# Side-chain replacements in a nanobody modelled against an Ecp2 effector domain protein

## Sequences and binding site

Target, an Ecp2 effector protein domain-containing protein from Magnaporthaceae (possibly a single domain of it): MLFPTALLVSSLTLATAFKVPEGQANGVYRAYYNAEGKEVHEPLTADMLVMSEPEGETTILQAPTVAPVTPRQAGNPLLSKRRDNIYCGCGFTLNPGDCDAVVDNLKAQLGGHTWISPRMSYYSIMDRSVVAFVCNLSGRSTLGISANAYADWLGVITDECGRYIAGSEGTPGSSALGYMRVTGDFCGDALSSPSHHC

Starting binder, a 121-residue nanobody (VHH): EVQLVESGGGLVQAGGSLRLSCAASGRTSGIRRMGWFRQAPGKERTFVARIRWSDGRTYYADSVKGRFTISRDNAKNTVYLQMNSLKPEDTAIYYCAAKVLDELGHQNLYWGQGTQVTVSS

In silico complex, binder last:
């Protein structure tokens, strides 16, 4: 017996849409969807970092390759890195103190390496002003990332977007990271051209 | 969900030994790593030792290396902490922890109730 019912079995992609809850205290958190599809935000602790280790299929988020910036053309294409995946978020200005604080707090939680589960984000917030984040956008791979890799990518973001300007690096279906104002979906907004949000 | 029950704490003289146990029950098939932490009065909880469930690979805090040994019994879903050459500064509540992988691929950290270890001089 055939049922003509079109089953929309979780074309789901809601795994990329995390919004900082109203009234959330300052700190470092992880965000994910539970088995019932509900968005959950939980504080992270140093104990979770110490117990962290790669599980199953893993992808390590590589630090950026820094090409030399010279007046003449670089002769080695392996040293050139395209920055097509940097998004500067309409140039929104971030409070410098809040930005530094959330970045430092997130780096402390990432440590030497942290292993972020599929469809999960680690983030840090300050006074509903700035969110600093790493989003694992993969449906199956655990994402490995270090504090140093995060900081190096923020350097690339700063080079492209300016100091204390909202910005991100992102690859759909893989990962996104950066910092922005606490005003919307930071994982999804991290994958957008500034023109989509202006 | 995983429940963790510690046992084996107590009062012991300096230089003595104790063996702590932590039995896991519930959804134990997802256990990937177990470990021990401790909390002295008025201080933050600190790491002691951990063991990877699949192959028994261990890691220790510097303060306990050479004195403490973590081990496991897979059949009993139990982790042990053998504590030798105990010092008064080892006095703390000892907590068992488990990192468990759920059906969604999320890594969750579960805690036992703690067991008191007191080392007298």
């Amino acid at each position: 017996m055939l049922f003509p019912t079109a089953l929309l079995v979780s074309s789901l992609t809601l795994a990329t849409a995390f919004k900082v809850p109203e009234g959330q205290a300052n700190g470092v958190y992880r965000a994910y969807y539970n088995a019932e599809g509900k968005e959950v935000h939980e504080p992270l602790t140093a104990d979770m970092l110490v117990m962290s280790e790669p599980e199953g299929e893993t992808t390590i988020l590589q630090a950026p390759t820094v090409a030399p910036v010279t007046p003449r053309q670089a002769g080695n294409p392996l040293l050139s890195k395209r920055r097509d995946n940097i998004y500067c978020g309409c140039g929104f200005t971030l409070n410098p103190g809040d930005c530094d604080a959330v970045v430092d707090n997130l780096k402390a939680q990432l440590g030497g390496h942290t292993w972020i589960s599929p469809r999960m984000s680690y983030y840090s917030i300050m006074d509903r002003s700035v969110v600093a984040f790493v989003c694992n956008l993969s449906g199956r791979s655990t994402l490995g990332i270090s504090a140093n890799a995060y900081a190096d990518w923020l350097g690339v973001i700063t080079d492209e977007c300016g100091r204390y300007i909202a910005g991100s690096e992102g690859t759909p279906g893989s990962s996104a990271l950066g910092y922005m104002r606490v005003t919307g979906d930071f994982c999804g907004d991290a994958l957008s051209s500034p023109s989509h949000h202006c | 969900e995983v429940q963790l029950v510690e046992s084996g704490g107590g009062l012991v003289q300096a230089g003595g030994s104790l063996r702590l146990s932590c039995a896991a029950s519930g959804r134990t098939s997802g256990i990937r790593r177990m470990g021990w932490f401790r909390q002295a009065p008025g201080k933050e909880r600190t790491f002691v030792a951990r063991i990877r469930w699949s192959d028994g690979r261990t890691y220790y805090a510097d303060s306990v290396k050479g004195r403490f040994t973590i081990s496991r019994d897979n059949a009993k879903n139990t982790v042990y902490l053998q504590m030798n050459s105990l010092k008064p500064e080892d006095t703390a509540i000892y907590y068992c922890a488990a990192k468990v992988l759920d059906e969604l691929g999320h890594q969750n950290l579960y805690w036992g109730q703690g067991t008191q270890v007191t080392v007298s001089s």

The site included a helical segment of the target bearing Asp47, Met48, Val50 and Met51, followed by a loop containing the acidic Glu53 and Glu55. It extended over strand residues Arg30, Tyr32, Asn34 and Met120 and loop residues Ala35, Ser117 and Pro118. The starting nanobody met the helix largely with framework residues and Leu109, the acidic loop with basic side chains from its complementarity-determining regions (CDRs), and the remaining surface with CDR3.

All structures and effects on binding described here were computed, and none was measured. Each mutant was compared with its parent, the best design at that point. Residues are numbered sequentially along each chain, without an antibody numbering scheme.

## CDR1 and CDR3 against the helix and strands

The mutant G35A/L109T altered binder Gly35, which grazed target Met51, and binder Leu109, which rested against target Asp47, Met48 and Met51. The predicted change in binding was a large decrease, and the starting design was kept. The mutant could not be placed reliably on the target. Threonine is shorter and more polar than leucine and may have covered the methionines poorly, while alanine may have added crowding, but the two effects could not be separated.

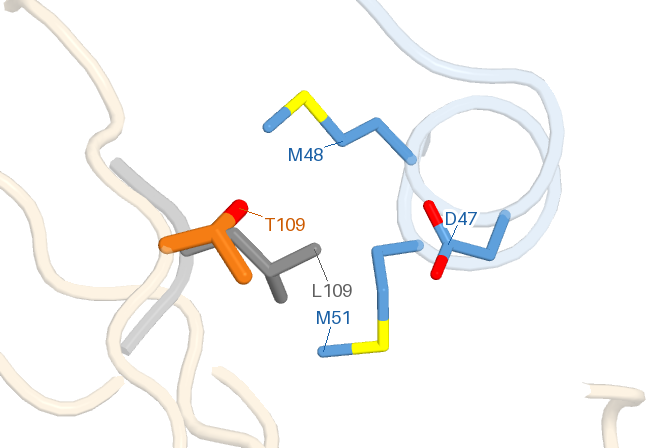
Close-up of L109T with target Asp47, Met48 and Met51, showing the old side chain in gray, the new one in orange and target residues in blue. Each close-up shows one of several predicted models, with close polar atoms joined by dashes; the text goes by what most predictions agree on, which may be fewer bonds.

L104E replaced a CDR3 leucine that lay against target Asn34 and Ala35. In the prediction it behaved as a severely compromised binder, and it was discarded. No dependable complex emerged. A carboxylate is costly to remove from water and may have been unwelcome beside a target that already presented several acidic groups.

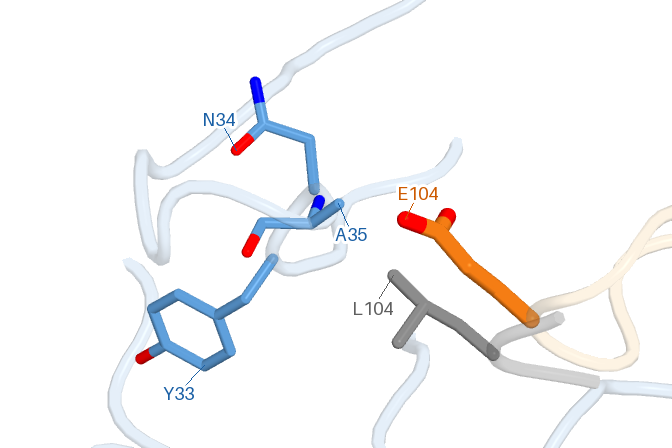
L104E beside target Tyr33, Asn34 and Ala35.

The binder was next changed by M34N/H106P. Its Met34 had only brushed target Met51, whereas His106 sat against target Tyr32 and Met120. What followed was a strong impairment of predicted binding, with no well-defined arrangement of the two chains, and the parent was retained. Proline would remove the histidine ring and constrain the CDR3 backbone, while asparagine would put a polar group at a position that usually faces the nanobody core. Either could have been responsible.

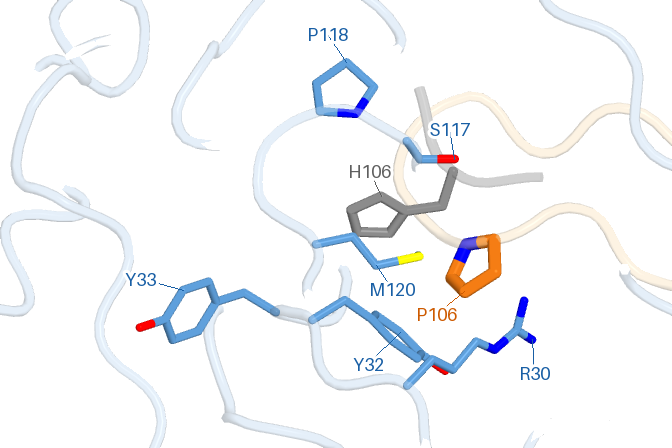
H106P with target residues including Tyr32, Ser117, Pro118 and Met120.

## Binder Arg50 and the CDR3 contact surface

R50N shortened a CDR2 arginine that hydrogen-bonded to the backbone of target Val50 and touched target Met51. The replacement was expected to leave the nanobody less able to bind, and it was not adopted. Asparagine preserved both interactions, and binder Leu101 gained contact with target Glu55. However, binder Arg33 no longer lay against target Glu53, and binder Lys99 lost its salt bridge to target Glu55. The arginine's length or charge may therefore have helped to position the binder along the acidic loop.

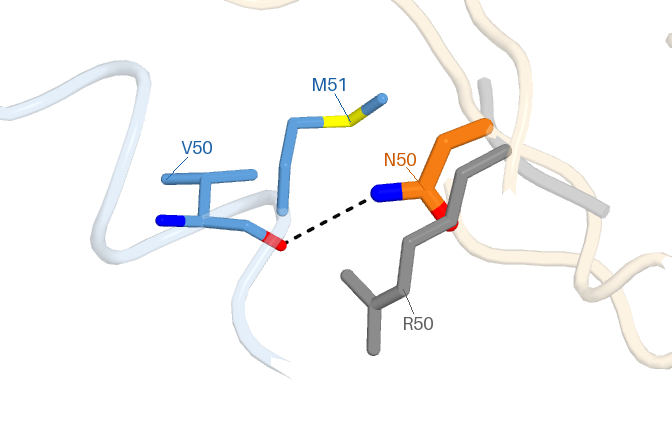
R50N next to target Val50 and Met51.

L109W introduced a large aromatic group where the binder's leucine met target Asp47, Met48 and Met51. The computed change in binding was a steep decrease, and the parent stood. The binding mode became uncertain. Although tryptophan is hydrophobic, its rigid double ring was probably too bulky for the space against the helix.

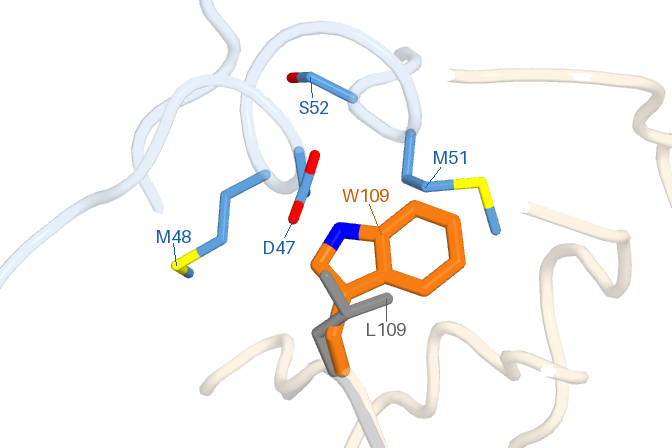
L109W laid onto the earlier design's pose, with target Asp47, Met48, Met51 and Ser52.

G105L added a side chain to a CDR3 glycine whose backbone hydrogen-bonded to target Ser117. This mutant behaved as an improved binder in the model and became the parent. The hydrogen bond persisted, the new leucine settled against target Pro118, and binder Leu101 came into contact with target Glu55. The gain plausibly came from covering the nonpolar proline ring without sacrificing the backbone interaction.

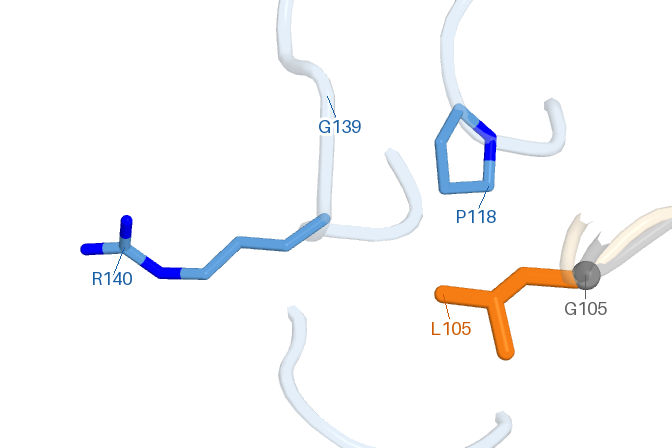
G105L near target Pro118, Gly139 and Arg140.

R50A was made on this new parent, truncating the binder arginine that engaged the target's Val50 backbone and Met51. The consequence for predicted binding was impairment, so the arginine stayed. Alanine lost the hydrogen bond and scarcely reached target Met51, although binder His106 gained contact with target Ser117. As asparagine had kept the hydrogen bond and also fared worse, that bond alone seemed insufficient to explain the preference for arginine.

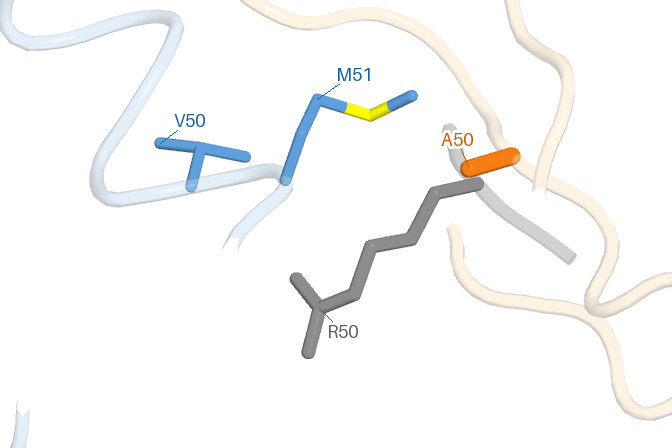
R50A next to target Val50 and Met51.

Q107Y replaced a binder glutamine that hydrogen-bonded through its backbone to target Arg30 and Ser117 and also bonded to the backbone of target Glu53. The mutant was predicted to be far less able to bind and was set aside. Its position on the target was poorly determined. A slender, flexible amide can satisfy backbone groups in a confined space, and the stiffer tyrosine probably could not fit the same network.

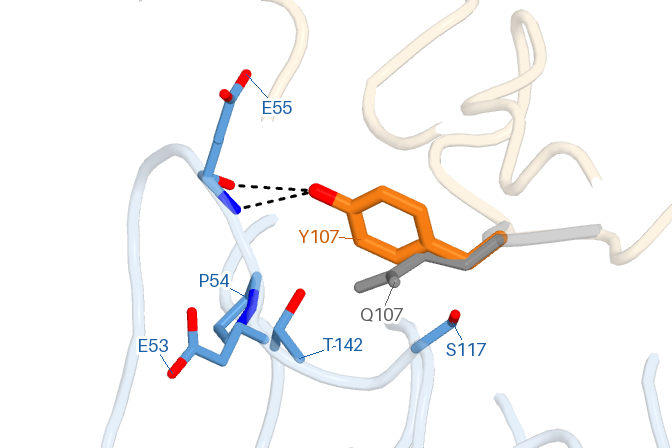
Q107Y among target Glu53, Pro54, Glu55, Ser117 and Thr142.

H106R exchanged the binder's imidazole ring, which lay against target Tyr32 and Met120, for a long cationic side chain. Modelled binding showed a large decrease, and the parent was unchanged. No trustworthy complex was obtained. This aromatic and sulfur-containing patch appeared to suit a compact, flat ring, a feature that the proline tried earlier also lacked.

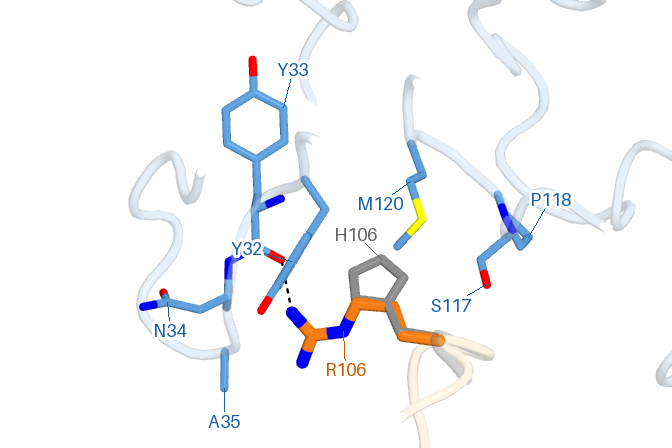
H106R with target residues including Tyr32, Asn34, Ser117 and Met120.

## The acidic loop and its neighbours

R33T/L101V shortened binder Arg33, which touched target Met51 and Glu53 and formed a salt bridge with the latter, and binder Leu101, which touched target Glu55. The mutant behaved as a better binder in the prediction, and both replacements were carried forward. Thr33 retained only the Met51 contact, Val101 stayed against Glu55, and binder Arg50 now formed a salt bridge with target Glu53. Removing one of several clustered arginines may have let another pair more comfortably with the glutamate, although neither replacement was tested alone.

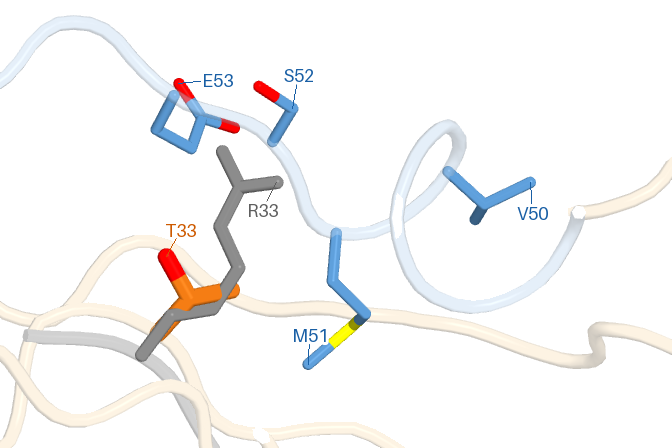
R33T with target Val50, Met51, Ser52 and Glu53.

The binder was then changed by V101D/L104M, at the valine beside target Glu55 and the leucine beside target Asn34 and Ala35. Impaired binding was predicted, and neither replacement was kept. Asp101 made no persistent contact, and Met104 touched only Ala35. Elsewhere, binder Thr33 and Arg52 gained contact with target Glu53, and binder Lys99 bonded to the backbone of target Met48, evidently without making up the loss. Repulsion between the new aspartate and Glu55 was a plausible cause, but the methionine may also have contributed.

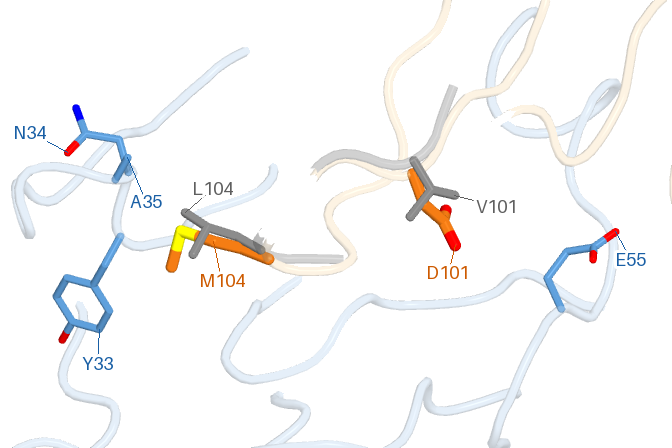
V101D/L104M with target Tyr33, Asn34, Ala35 and Glu55.

A97W/V101H enlarged binder Ala97, which lay just within reach of target Met51, and binder Val101, which adjoined target Glu55. The pair was expected to leave the nanobody much less able to bind, and it was rejected. The chains adopted no convincing arrangement. Either ring could have crowded the interface, and this mutant did not distinguish between them.

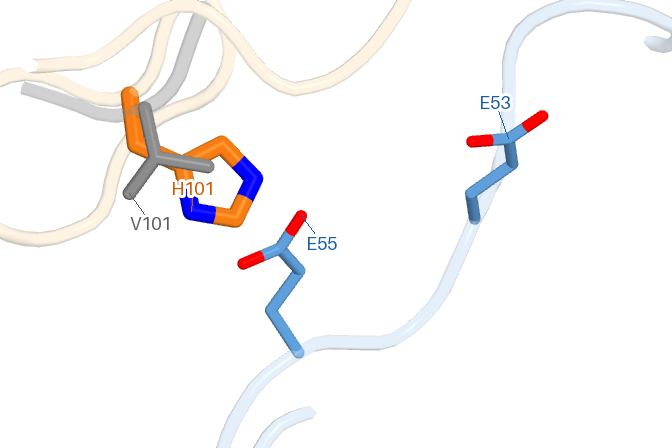
V101H near target Glu53 and Glu55.

## The helix face and the flanking CDR positions

L109R placed a positive charge where the binder's leucine covered target Asp47, Met48 and Met51. The computed effect on binding was a large decrease, so leucine was retained. The mutant had no reliably defined binding mode. Although the nearby aspartate offered a possible partner, burying a guanidinium group against the methionines probably cost more than such pairing could return.

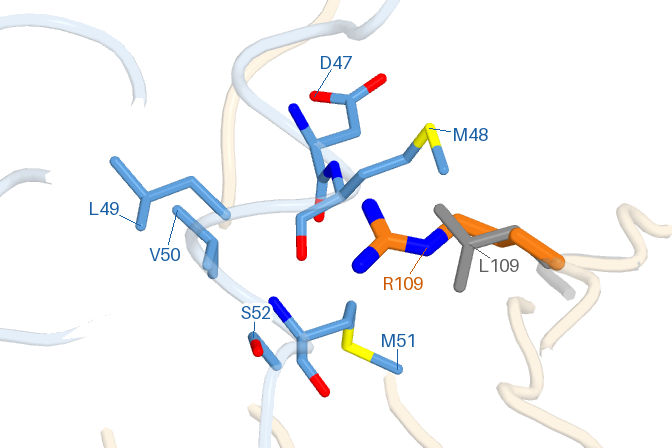
L109R laid onto the earlier design's pose, with the target segment from Asp47 to Ser52.

L109M substituted a flexible thioether for the same leucine on the target helix. The mutant behaved as roughly equivalent to the parent in predicted binding, and the parent was kept. Methionine maintained the contacts with target Asp47, Met48 and Met51. Taken with the other replacements here, this suggested a need for a nonpolar side chain of about leucine's size.

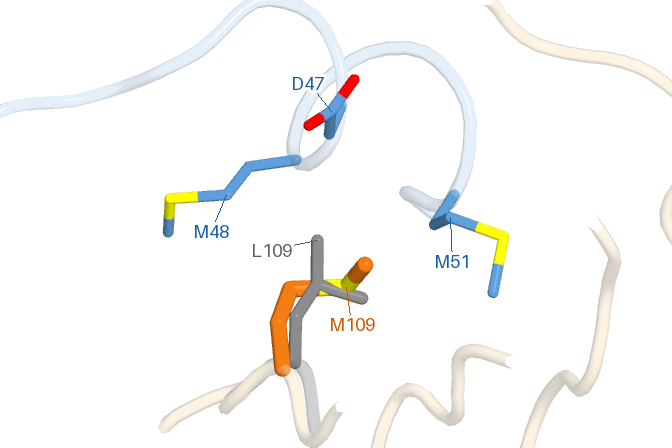
L109M against target Asp47, Met48 and Met51.

R52T/L104I altered binder Arg52, a salt-bridge partner of target Glu53, and binder Leu104, which touched target Asn34 and Ala35. What followed in the model was a severe impairment of binding, and the mutant was dropped. Thr52 made a hydrogen bond to Glu53 in place of the salt bridge, and Ile104 touched only Asn34. Weaker charge pairing and a poorer fit of the differently branched isoleucine were both possible explanations.

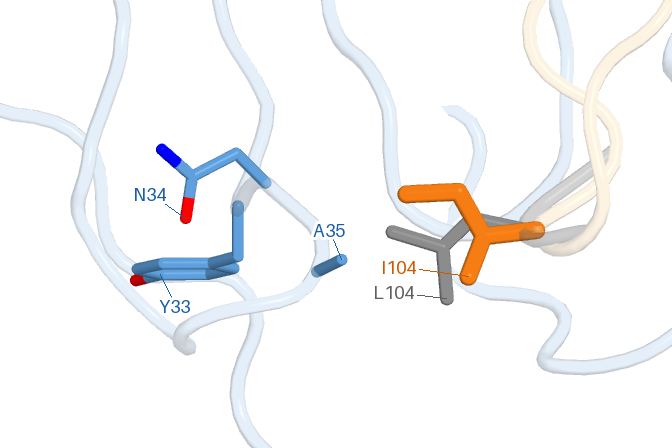
L104I beside target Tyr33, Asn34 and Ala35.

W53R replaced a CDR2 tryptophan that had no lasting contact with the target. It was predicted to leave the nanobody better able to bind, and the mutant became the parent. Arg53 likewise stayed clear of the target. Binder Lys99 gained a salt bridge to target Glu55 and binder Gln107 gained contact with the same residue, while binder Leu104 lost touch with target Asn34. Direct contacts at position 53 did not explain the result, which may have reflected longer-range attraction to the acidic loop or a shift in the CDRs.

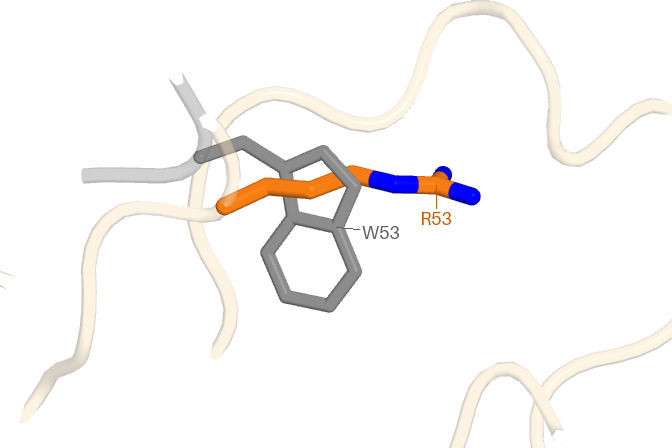
W53R, with no target residue close enough to be drawn.

A97W was examined alone, at the binder alanine that skimmed target Met51. The predicted change in binding was a large decrease, and alanine was retained. No credible complex was found. Tryptophan was thus sufficient to disrupt this parent, probably for lack of room at the base of CDR3, and the earlier result for A97W/V101H could not be blamed on the histidine.

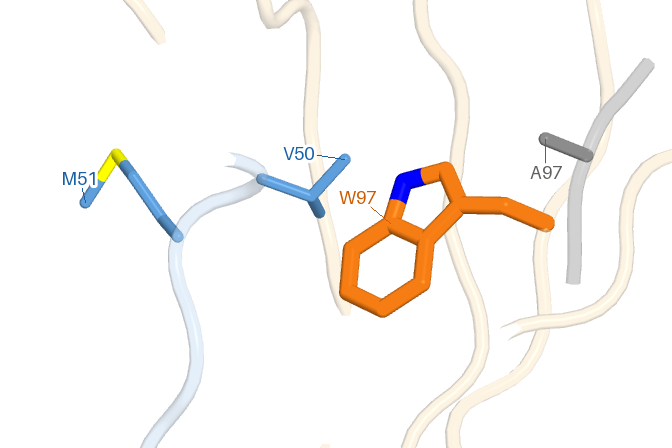
A97W near target Val50 and Met51.

R32K/T33I altered binder Arg32, which lay against target Glu55 and formed a salt bridge with it, and binder Thr33, which touched target Met51. The mutant behaved as an improved binder in the prediction, and both replacements were adopted. Lys32 made only marginal contact with Glu55, whereas Ile33 lay against both Met51 and Glu53, and binder Leu105 additionally reached target Gly56. Broader nonpolar contact may have outweighed the lost salt bridge, though the individual contributions remained unresolved.

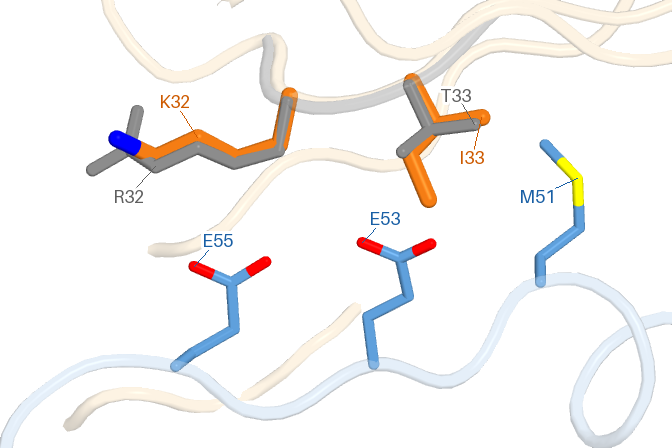
R32K/T33I with target Met51, Glu53 and Glu55.

## The resulting interface

The best design overall carried R32K/R33I/W53R/L101V/G105L. Its interface was modelled with confidence, and its predicted binding was far better than that of the starting nanobody.

Final sequence: EVQLVESGGGLVQAGGSLRLSCAASGRTSGIKIMGWFRQAPGKERTFVARIRRSDGRTYYADSVKGRFTISRDNAKNTVYLQMNSLKPEDTAIYYCAAKVVDELLHQNLYWGQGTQVTVSS

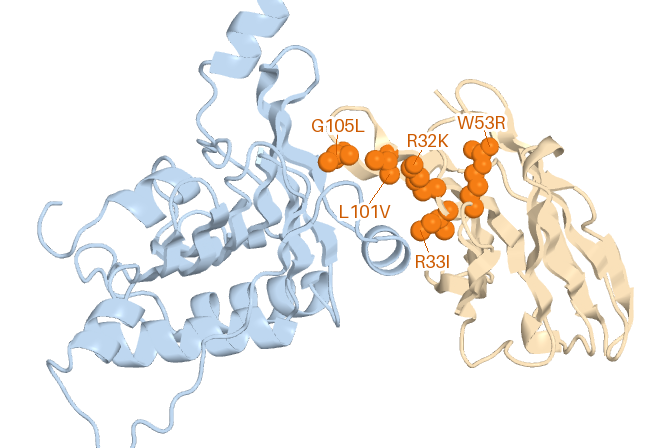
The whole final complex, with the target in pale blue, the binder in pale orange and side chains that differ from the start as orange spheres.

At the target helix, the predictions favored close-fitting, largely nonpolar cover of Met48, Val50 and Met51. Binder position 109 accepted leucine or methionine, but neither tryptophan nor arginine, and position 97 did better with alanine than with tryptophan. Binder Ile33 added cover, as did the unvaried framework residues Phe37, Phe47 and Trp111, while binder Arg45 paired with target Asp47.

At the acidic loop, the favored design paired binder Arg50 and Arg52 with target Glu53, and binder Lys99 with target Glu55. Shortening Arg50 was disfavored, and a nearby positive charge at binder position 53 was beneficial. Not every salt bridge was needed, since those from binder positions 32 and 33 were given up in improved mutants.

Along the rest of CDR3, the predictions favored valine at 101, leucine retained at 104, leucine at 105 against target Pro118, histidine at 106 against target Tyr32 and Met120, and glutamine at 107, which together with Asn108 hydrogen-bonded to target Arg30. They argued against bulky rings in confined positions, arginine on the nonpolar patches, and acidic side chains at binder position 104 and probably 101.